# Interface mutations in a minibinder against a DUF1127 protein

The target is a DUF1127 domain-containing protein from Rhodobacterales.

Target sequence: MTATRSHSRLDVFLEAGRRFLQQKRADAQEAIARYKVYSATKAELSSLSDRSLRDLGIPRSSIRRLALEAAYGL

Starting minibinder sequence: MSLAELYILAMLMDIGYGLEQALEQFGPEAARRYARVELAEVMALFPPDSDDAFREGAQAVADDMKEDSPEAARIFERAFDEVMRERRRARRQ

Computed backbone of the complex, before any changes:
């Protein structure tokens, strides 16, 4: 038996599981970053007065779309 | 909000966005199918202890979606309820 044969079916399974979880952690970090951009942008625009929104040319009905564009790069 | 709750909410928001894109580009059946697949995949990563966080997050995402699309929100809510029922049924096996 060589050292490479110590990679049993259990070892292969555990390594695949670890790689799957690492990918899911990276995906989670990206999702959290997108959520933070979305929520901050939506909150900031929603807090503006009607006068301020008018000065920027932003209808309140477009605030969600703009926050999505900020988060997802539309 | 805990880190796990934040992660769940963020992943659910991503699915809601993808559902809206699928609805726009491919129609309601495609959106439903997309949502069911993605919800099942994400929820499978967590034990039953997280079910309440998923319910709260799904309601928050659906409520947010209603601002632009009541249809998308309904599809999301129904897909979530279906996946949660299947998850709970599988657990009793």
């Amino acid at each position: 038996m060589t050292a490479t044969r110590s990679h049993s079916r259990l070892d292969v399974f555990l390594e695949a599981g670890r790689r799957f979880l690492q990918q899911k952690r990276a995906d989670a970090q990206e999702a959290i970053a997108r959520y933070k951009v979305y929520s901050a942008t939506k909150a900031e625009l929603s807090s503006l007065s009607d006068r301020s929104l008018r000065d920027l040319g932003i209808p309140r009905s477009s605030i969600r779309r703009l926050a999505l564009e900020a988060a997802y790069g539309l | 909000m805990s880190l796990a709750e934040l992660y769940i909410l963020a992943m659910l928001m991503d699915i809601g966005y993808g559902l809206e894109q699928a609805l726009e580009q491919f129609g309601p059946e495609a959106a439903r199918r997309y949502a069911r697949v993605e919800l099942a995949e994400v929820m499978a990563l967590f034990p039953p202890d997280s079910d309440d966080a998923f319910r709260e997050g799904a309601q928050a995402v659906a409520d947010d979606m209603k601002e632009d699309s009541p249809e998308a929100a309904r599809i999301f809510e129904r897909a979530f309820d279906e996946v949660m029922r299947e998850r709970r049924r599988a657990r009793r096996q």

All structures and binding effects described here are computational predictions, and none comes from an experiment.

## Near the target's C-terminal end

The first variant carries M65D in binder helix 3, where Met65 only grazes target Arg64. The mutation is predicted to diminish binding, so the starting design is retained. Asp65 does form a salt bridge with that arginine, but the new charge pair may not repay the loss of a hydrophobic, helix-favoring methionine.

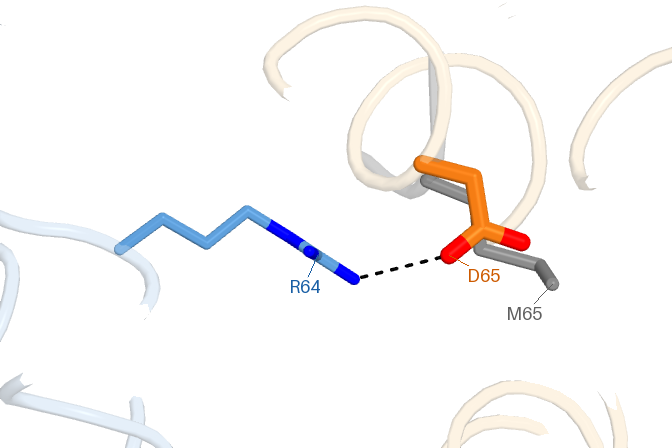
M65D beside target Arg64, with the old side chain in gray, the new one in orange and the target in blue. Throughout, dashed lines are the polar contacts of just the one model drawn; the text counts only contacts that most of the models share.

In binder helix 1, Y17V replaces a tyrosine that lies against target Leu68, Tyr72 and Leu74. The modelled interface improves greatly, and this becomes the best design so far. Of those partners, Val17 keeps only Tyr72. Binder Asp14 loses its hydrogen bond to the same tyrosine, while binder Asp64 gains packing against target Arg64. One interpretation is that the smaller side chain lets the neighboring surfaces settle together more comfortably.

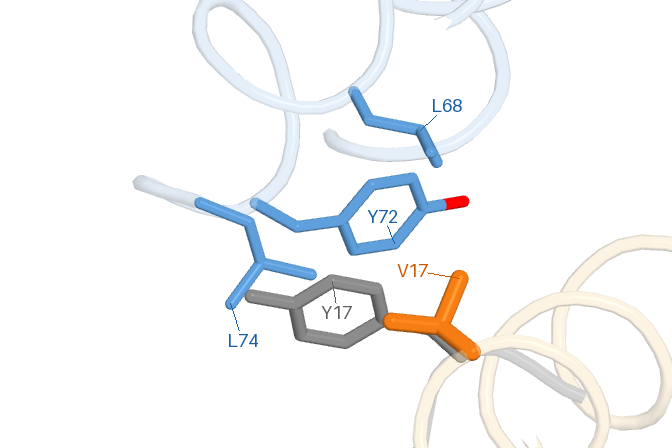
Y17V with target Leu68, Tyr72 and Leu74.

A44I in helix 2 and V83A in helix 4 change binder residues that have no persistent contact with the target. The pair is superior by the score, and both mutations are carried forward. Neither new residue reaches the target, although binder Tyr7 now meets target Ile32. An adjustment within the binder's fold is plausible, but the contributions of the two mutations cannot be separated.

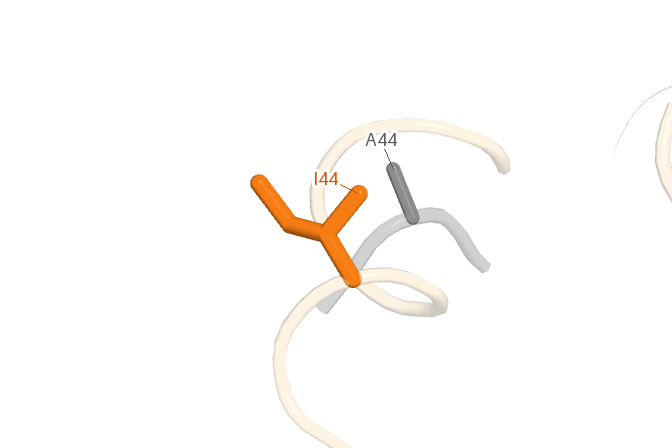
A44I, with no target residue near enough to be drawn.

Binder Gln21, in helix 1, rests against Leu74 in the target's terminal loop. With Q21M, predicted binding is essentially unchanged, and the mutation is not kept. Met21 preserves the contact, and binder Val17 also reaches the leucine, suggesting that extra hydrophobic contact at this edge is worth little.

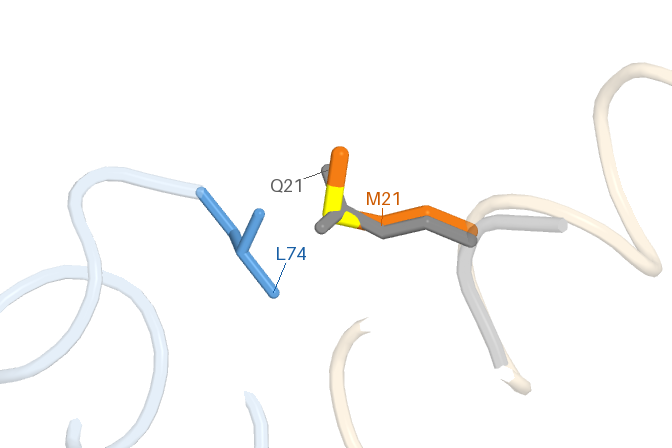
Q21M next to target Leu74.

## Along helix 1 and around target Arg64

L6R puts a charged side chain early in binder helix 1, where Leu6 contacts target Ile32 and Tyr35. The variant is level with the best design so far by the score and is set aside. Arg6 retains only a glancing contact with target Ile32, so the leucine's packing appears to be dispensable.

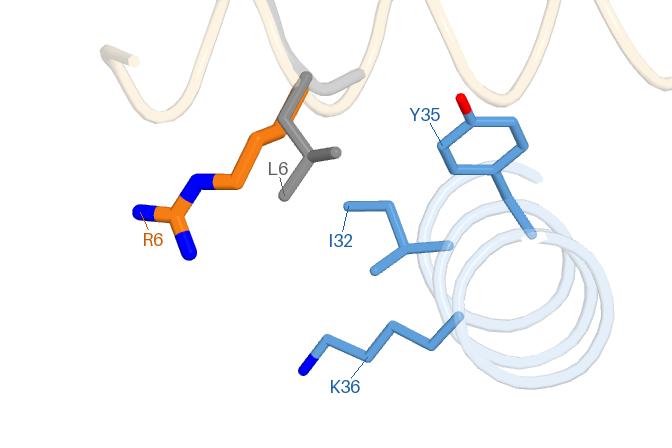
L6R with target Ile32, Tyr35 and Lys36.

The next variant combines V17F and Q21L, at binder positions that touch target Tyr72 and Leu74, respectively. The modelled interface deteriorates sharply, and both mutations are discarded. Phe17 spans target Leu68, Tyr72 and Leu74, binder Asp14 again hydrogen bonds to Tyr72 and lies against it, and Leu21 has no stable partner. The resemblance to the starting tyrosine arrangement suggests that the ring is unfavorable, though Q21L may share the responsibility.

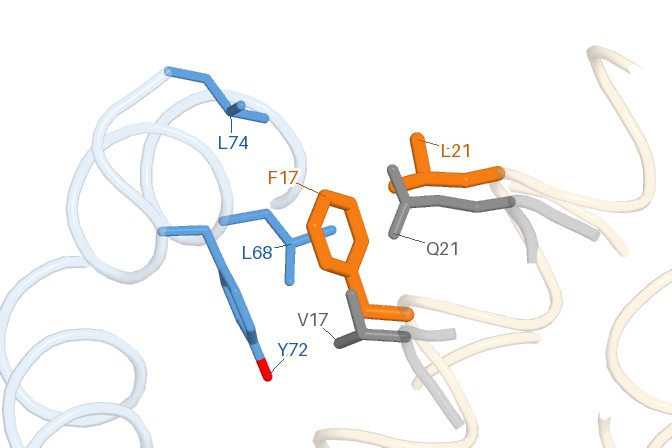
V17F and Q21L with target Leu68, Tyr72 and Leu74.

D68G removes a side chain in binder helix 3 that lies alongside target Arg64 and forms a salt bridge with it. Predicted binding holds steady, and the aspartate stays. Gly68 hardly reaches the arginine, a loss that may be tolerated because binder Glu20 and Asp64 also pair with that charge.

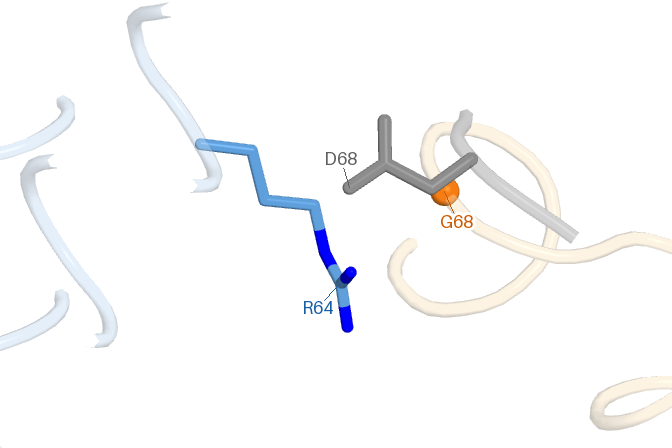
D68G beside target Arg64.

V17Y restores the original tyrosine where binder Val17 touches target Tyr72, and R91N alters a helix 4 residue with no lasting target contact. This variant is inferior by the score and is dropped. Tyr17 recovers target Leu68 and Leu74, and binder Asp14 regains its hydrogen bond, but binder Gln21 loses Leu74. Asn91 stays clear of the target. Although R91N could contribute, the result agrees with the earlier preference for valine and shows that more contacts need not mean a better fit.

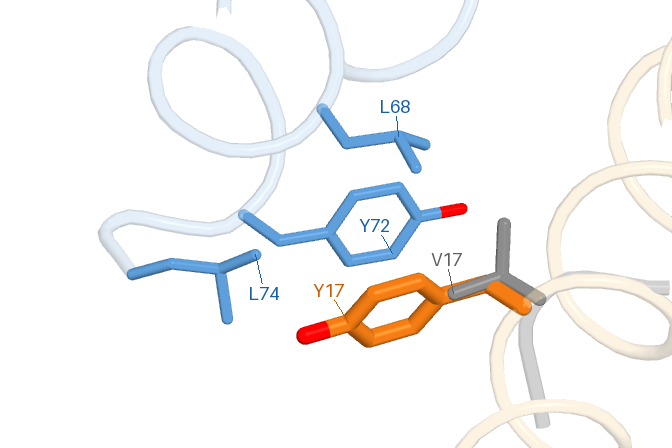
V17Y with target Leu68, Tyr72 and Leu74.

M13V and V17W redistribute bulk along binder helix 1, where Met13 contacts target Tyr35, Tyr38 and Tyr72, and Val17 shares Tyr72. Together they are predicted to diminish binding severely, and neither is kept. Val13 reaches only target Tyr35, while Trp17 meets Leu68 and Tyr72. Binder Ala10 gains target Tyr35, but binder Gln21 and Asp64 lose their packing against target Leu74 and Tyr38, respectively. Both a shortened reach into the tyrosine cluster and crowding by tryptophan are plausible causes.

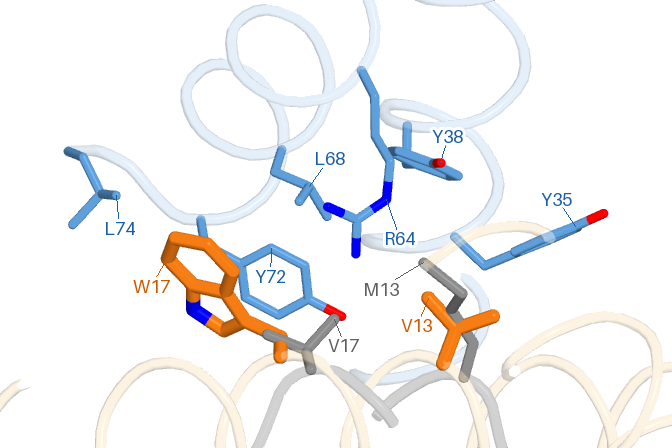
M13V and V17W among target Tyr35, Tyr38, Arg64, Leu68, Tyr72 and Leu74.

In the same helix, Y7Q replaces a ring lying against target Ala28 and Ile32, and D14E lengthens the acid paired with target Arg34. The modelled interface is neither better nor worse, so the pair is not adopted. Gln7 keeps both partners, and Glu14 preserves the salt bridge while touching target Ala31 and Tyr72. Binder Val17 also gains target Leu74. The replacements seem to do much the same work as the originals.

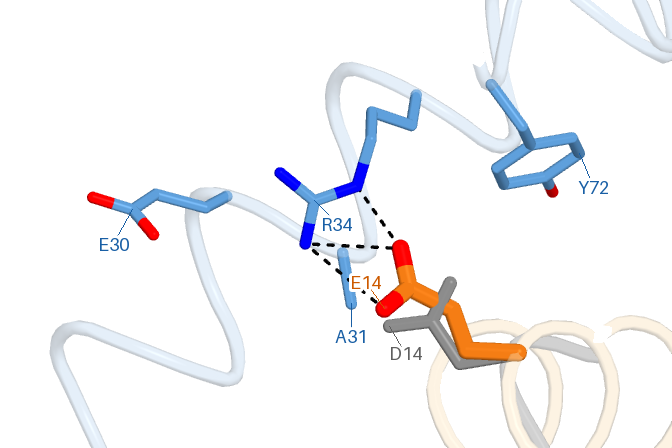
D14E with target Glu30, Ala31, Arg34 and Tyr72.

L6I and M11N alter binder Leu6, which contacts target Ile32 and Tyr35, and binder Met11, which contacts target Ala28. Predicted binding diminishes, and the variant is rejected. Ile6 keeps only Ile32, and Asn11 still meets Ala28. Elsewhere, binder Ala10 gains target Tyr35, and binder Asp68 loses packing against target Arg64. Since position 6 tolerates arginine, the polar, helix-disfavoring asparagine is a reasonable suspect, but neither mutation is tested alone.

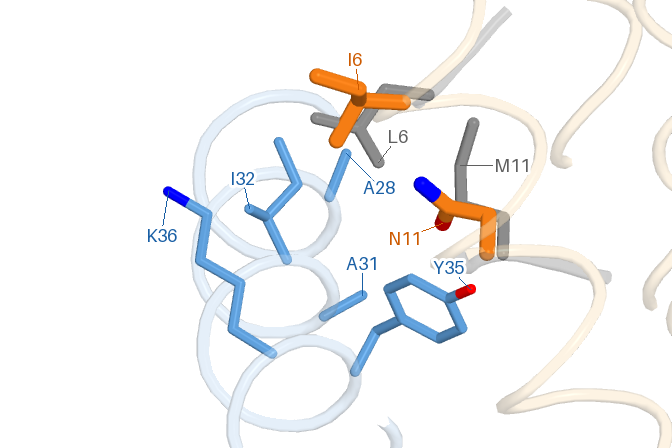
L6I and M11N with target Ala28, Ala31, Ile32, Tyr35 and Lys36.

## Helix 2 and target Lys24

L3E changes a binder helix 1 residue without a regular target partner, while L45V shortens a helix 2 leucine resting against target Lys24. By the score the variant is comparable to the best design so far, which remains in place. Glu3 stays out of the interface, and Val45 touches target Phe20 as well as Lys24. Packing against target Arg64 passes from binder Asp68 to Glu67. These small rearrangements apparently have little net value.

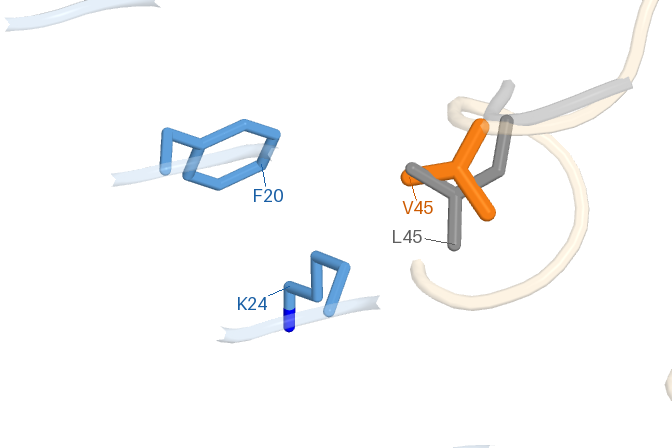
L45V with target Phe20 and Lys24.

E41Q neutralizes a glutamate in binder helix 2 that forms a salt bridge with target Lys24. No appreciable change in binding is predicted, and Glu41 is retained. Gln41 makes no sustained contact with the target, so the bridge probably contributes little, as is common for charge pairs that compete with water.

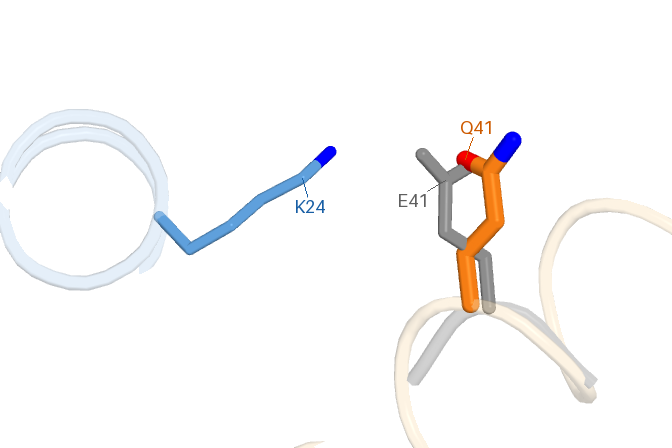
E41Q beside target Lys24.

## Around target Tyr35 and Tyr38

M13F is paired with L45V, changing the binder methionine among target Tyr35, Tyr38 and Tyr72 and the leucine beside target Lys24. The modelled interface fares about the same, and the pair is not carried forward. Phe13 keeps the tyrosines and adds target Leu68, while Val45 touches target Leu21 and Lys24. Binder Asp14 gains packing and a hydrogen bond with target Tyr72, but binder Leu6 loses target Tyr35. The cluster thus seems able to accommodate an aromatic ring.

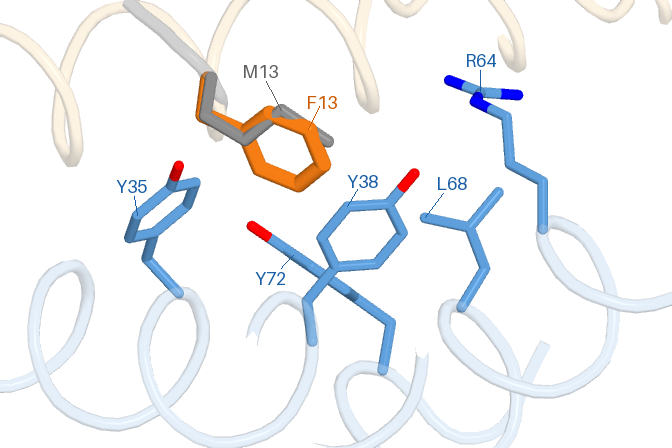
M13F among target Tyr35, Tyr38, Arg64, Leu68 and Tyr72.

L9H replaces a binder helix 1 leucine that contacts target Tyr35, and V42L enlarges a helix 2 residue outside the interface. The combination is inferior by the score and is left behind. His9 still meets the tyrosine, now joined by binder Ala10, and Leu42 finds no target partner. The contacts do not explain the decline, which could reflect histidine's polarity or altered packing within the binder.

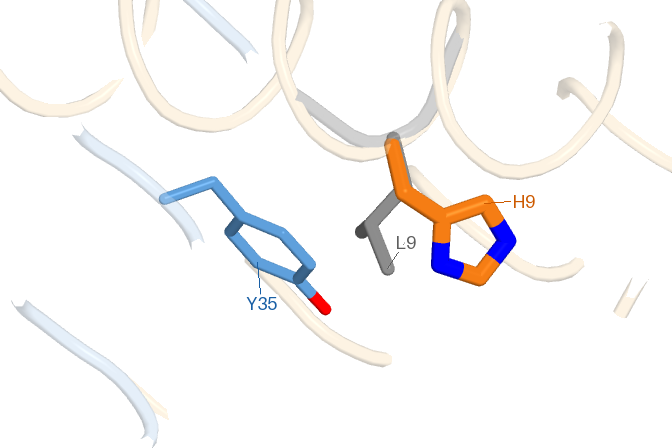
L9H next to target Tyr35.

M13I introduces a β-branched side chain where binder Met13 extends toward target Tyr35, Tyr38 and Tyr72. It is predicted to diminish binding greatly and is not kept. The variant cannot be placed reliably on the target, so its contacts are unknown. Taken with the valine and phenylalanine variants, the result suggests that hydrophobicity alone is insufficient here and that the side chain needs reach without branching near the backbone.

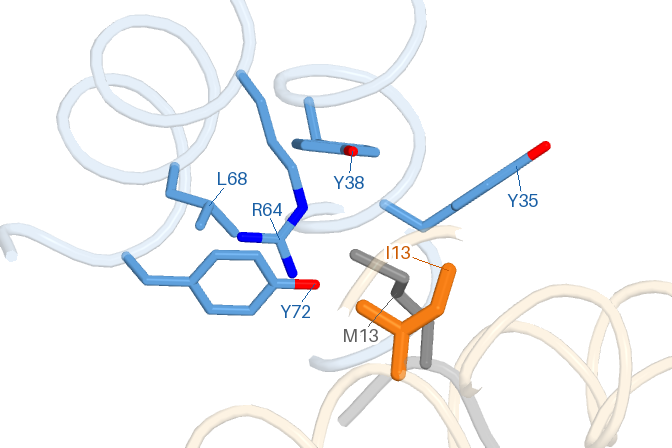
M13I with target Tyr35, Tyr38, Arg64, Leu68 and Tyr72.

D64V substitutes a hydrophobic residue in binder helix 3. Asp64 lies against target Tyr38 and Arg64, hydrogen bonds to Tyr38, forms salt bridges with Lys42 and Arg64, and has a backbone hydrogen bond with Arg64. The variant is far inferior by the score, so the aspartate remains. No trustworthy bound arrangement emerges, probably because valine cannot replace a carboxylate that ties these polar target groups together.

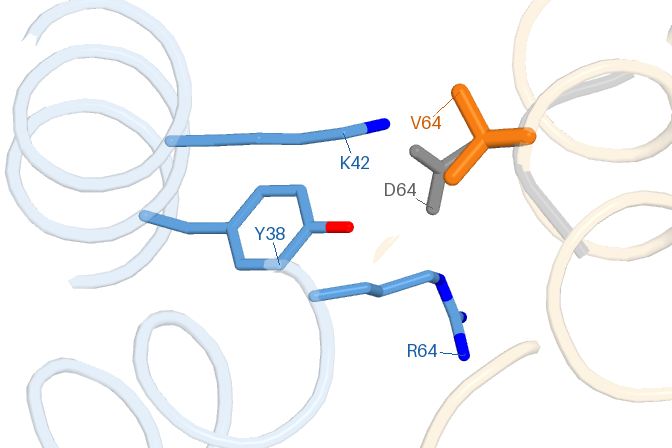
D64V laid onto the earlier design's pose, with target Tyr38, Lys42 and Arg64.

Y7A and M13F together trim the binder tyrosine lying against target Ala28 and Ile32 and replace the methionine in the target's tyrosine cluster. The pair is predicted to boost binding, and both mutations are kept. Ala7 only brushes the former partners, while Phe13 contacts target Tyr35, Tyr38, Leu68 and Tyr72. As before, binder Asp14 gains packing and a hydrogen bond with target Tyr72, and binder Leu6 loses target Tyr35. Because M13F is neutral alongside L45V, reduced bulk at position 7 may help, either independently or by letting the phenylalanine seat better. No variant isolates either mutation.

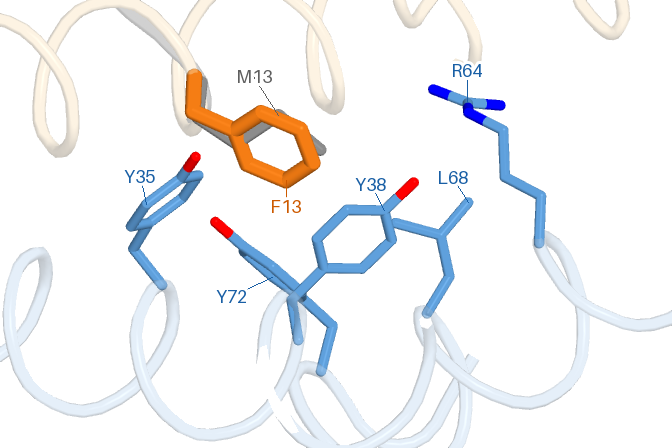
M13F with target Tyr35, Tyr38, Arg64, Leu68 and Tyr72.

## The interface as a whole

The best design overall carries Y7A, M13F, Y17V, A44I and V83A. It is far superior to the starting design by the score, and its interface is predicted with confidence.

Final minibinder sequence: MSLAELAILAMLFDIGVGLEQALEQFGPEAARRYARVELAEVMILFPPDSDDAFREGAQAVADDMKEDSPEAARIFERAFDEAMRERRRARRQ

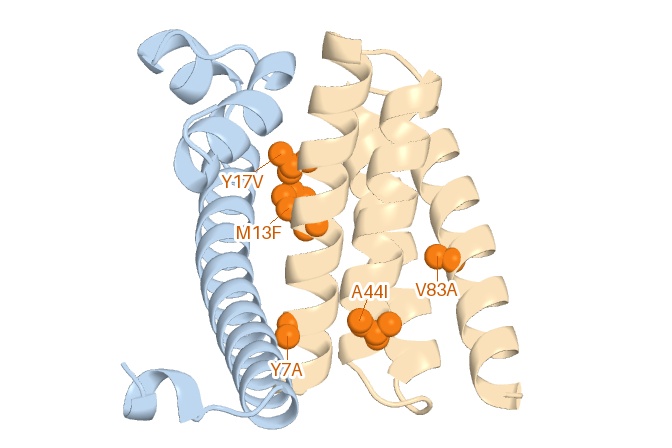
The whole final complex, with the target in pale blue, the binder in pale orange and the side chains that differ from the start as orange spheres.

The predictions favor an interface built around binder positions 13 and 64. Position 13 calls for a long or aromatic hydrophobic side chain, methionine or phenylalanine, that spans target Tyr35, Tyr38 and Tyr72. Position 64 favors an aspartate that links target Tyr38, Lys42 and Arg64. Nearby, a compact valine is preferred at position 17, and either acid at position 14 maintains the salt bridge to target Arg34. Alanine at position 7 does well in combination with Phe13, as does the pair of Ile44 and Ala83 away from the interface.

Binder positions 6, 21 and 45 tolerate some substitutions, and the salt bridges from Glu41 and Asp68 can each be removed with little predicted cost. The models argue against aromatic rings at position 17, β-branched residues at 13, valine at 64 and aspartate at 65. Less directly, since the evidence comes from paired mutations, they also favor keeping binder Leu9 and Met11 over polar replacements.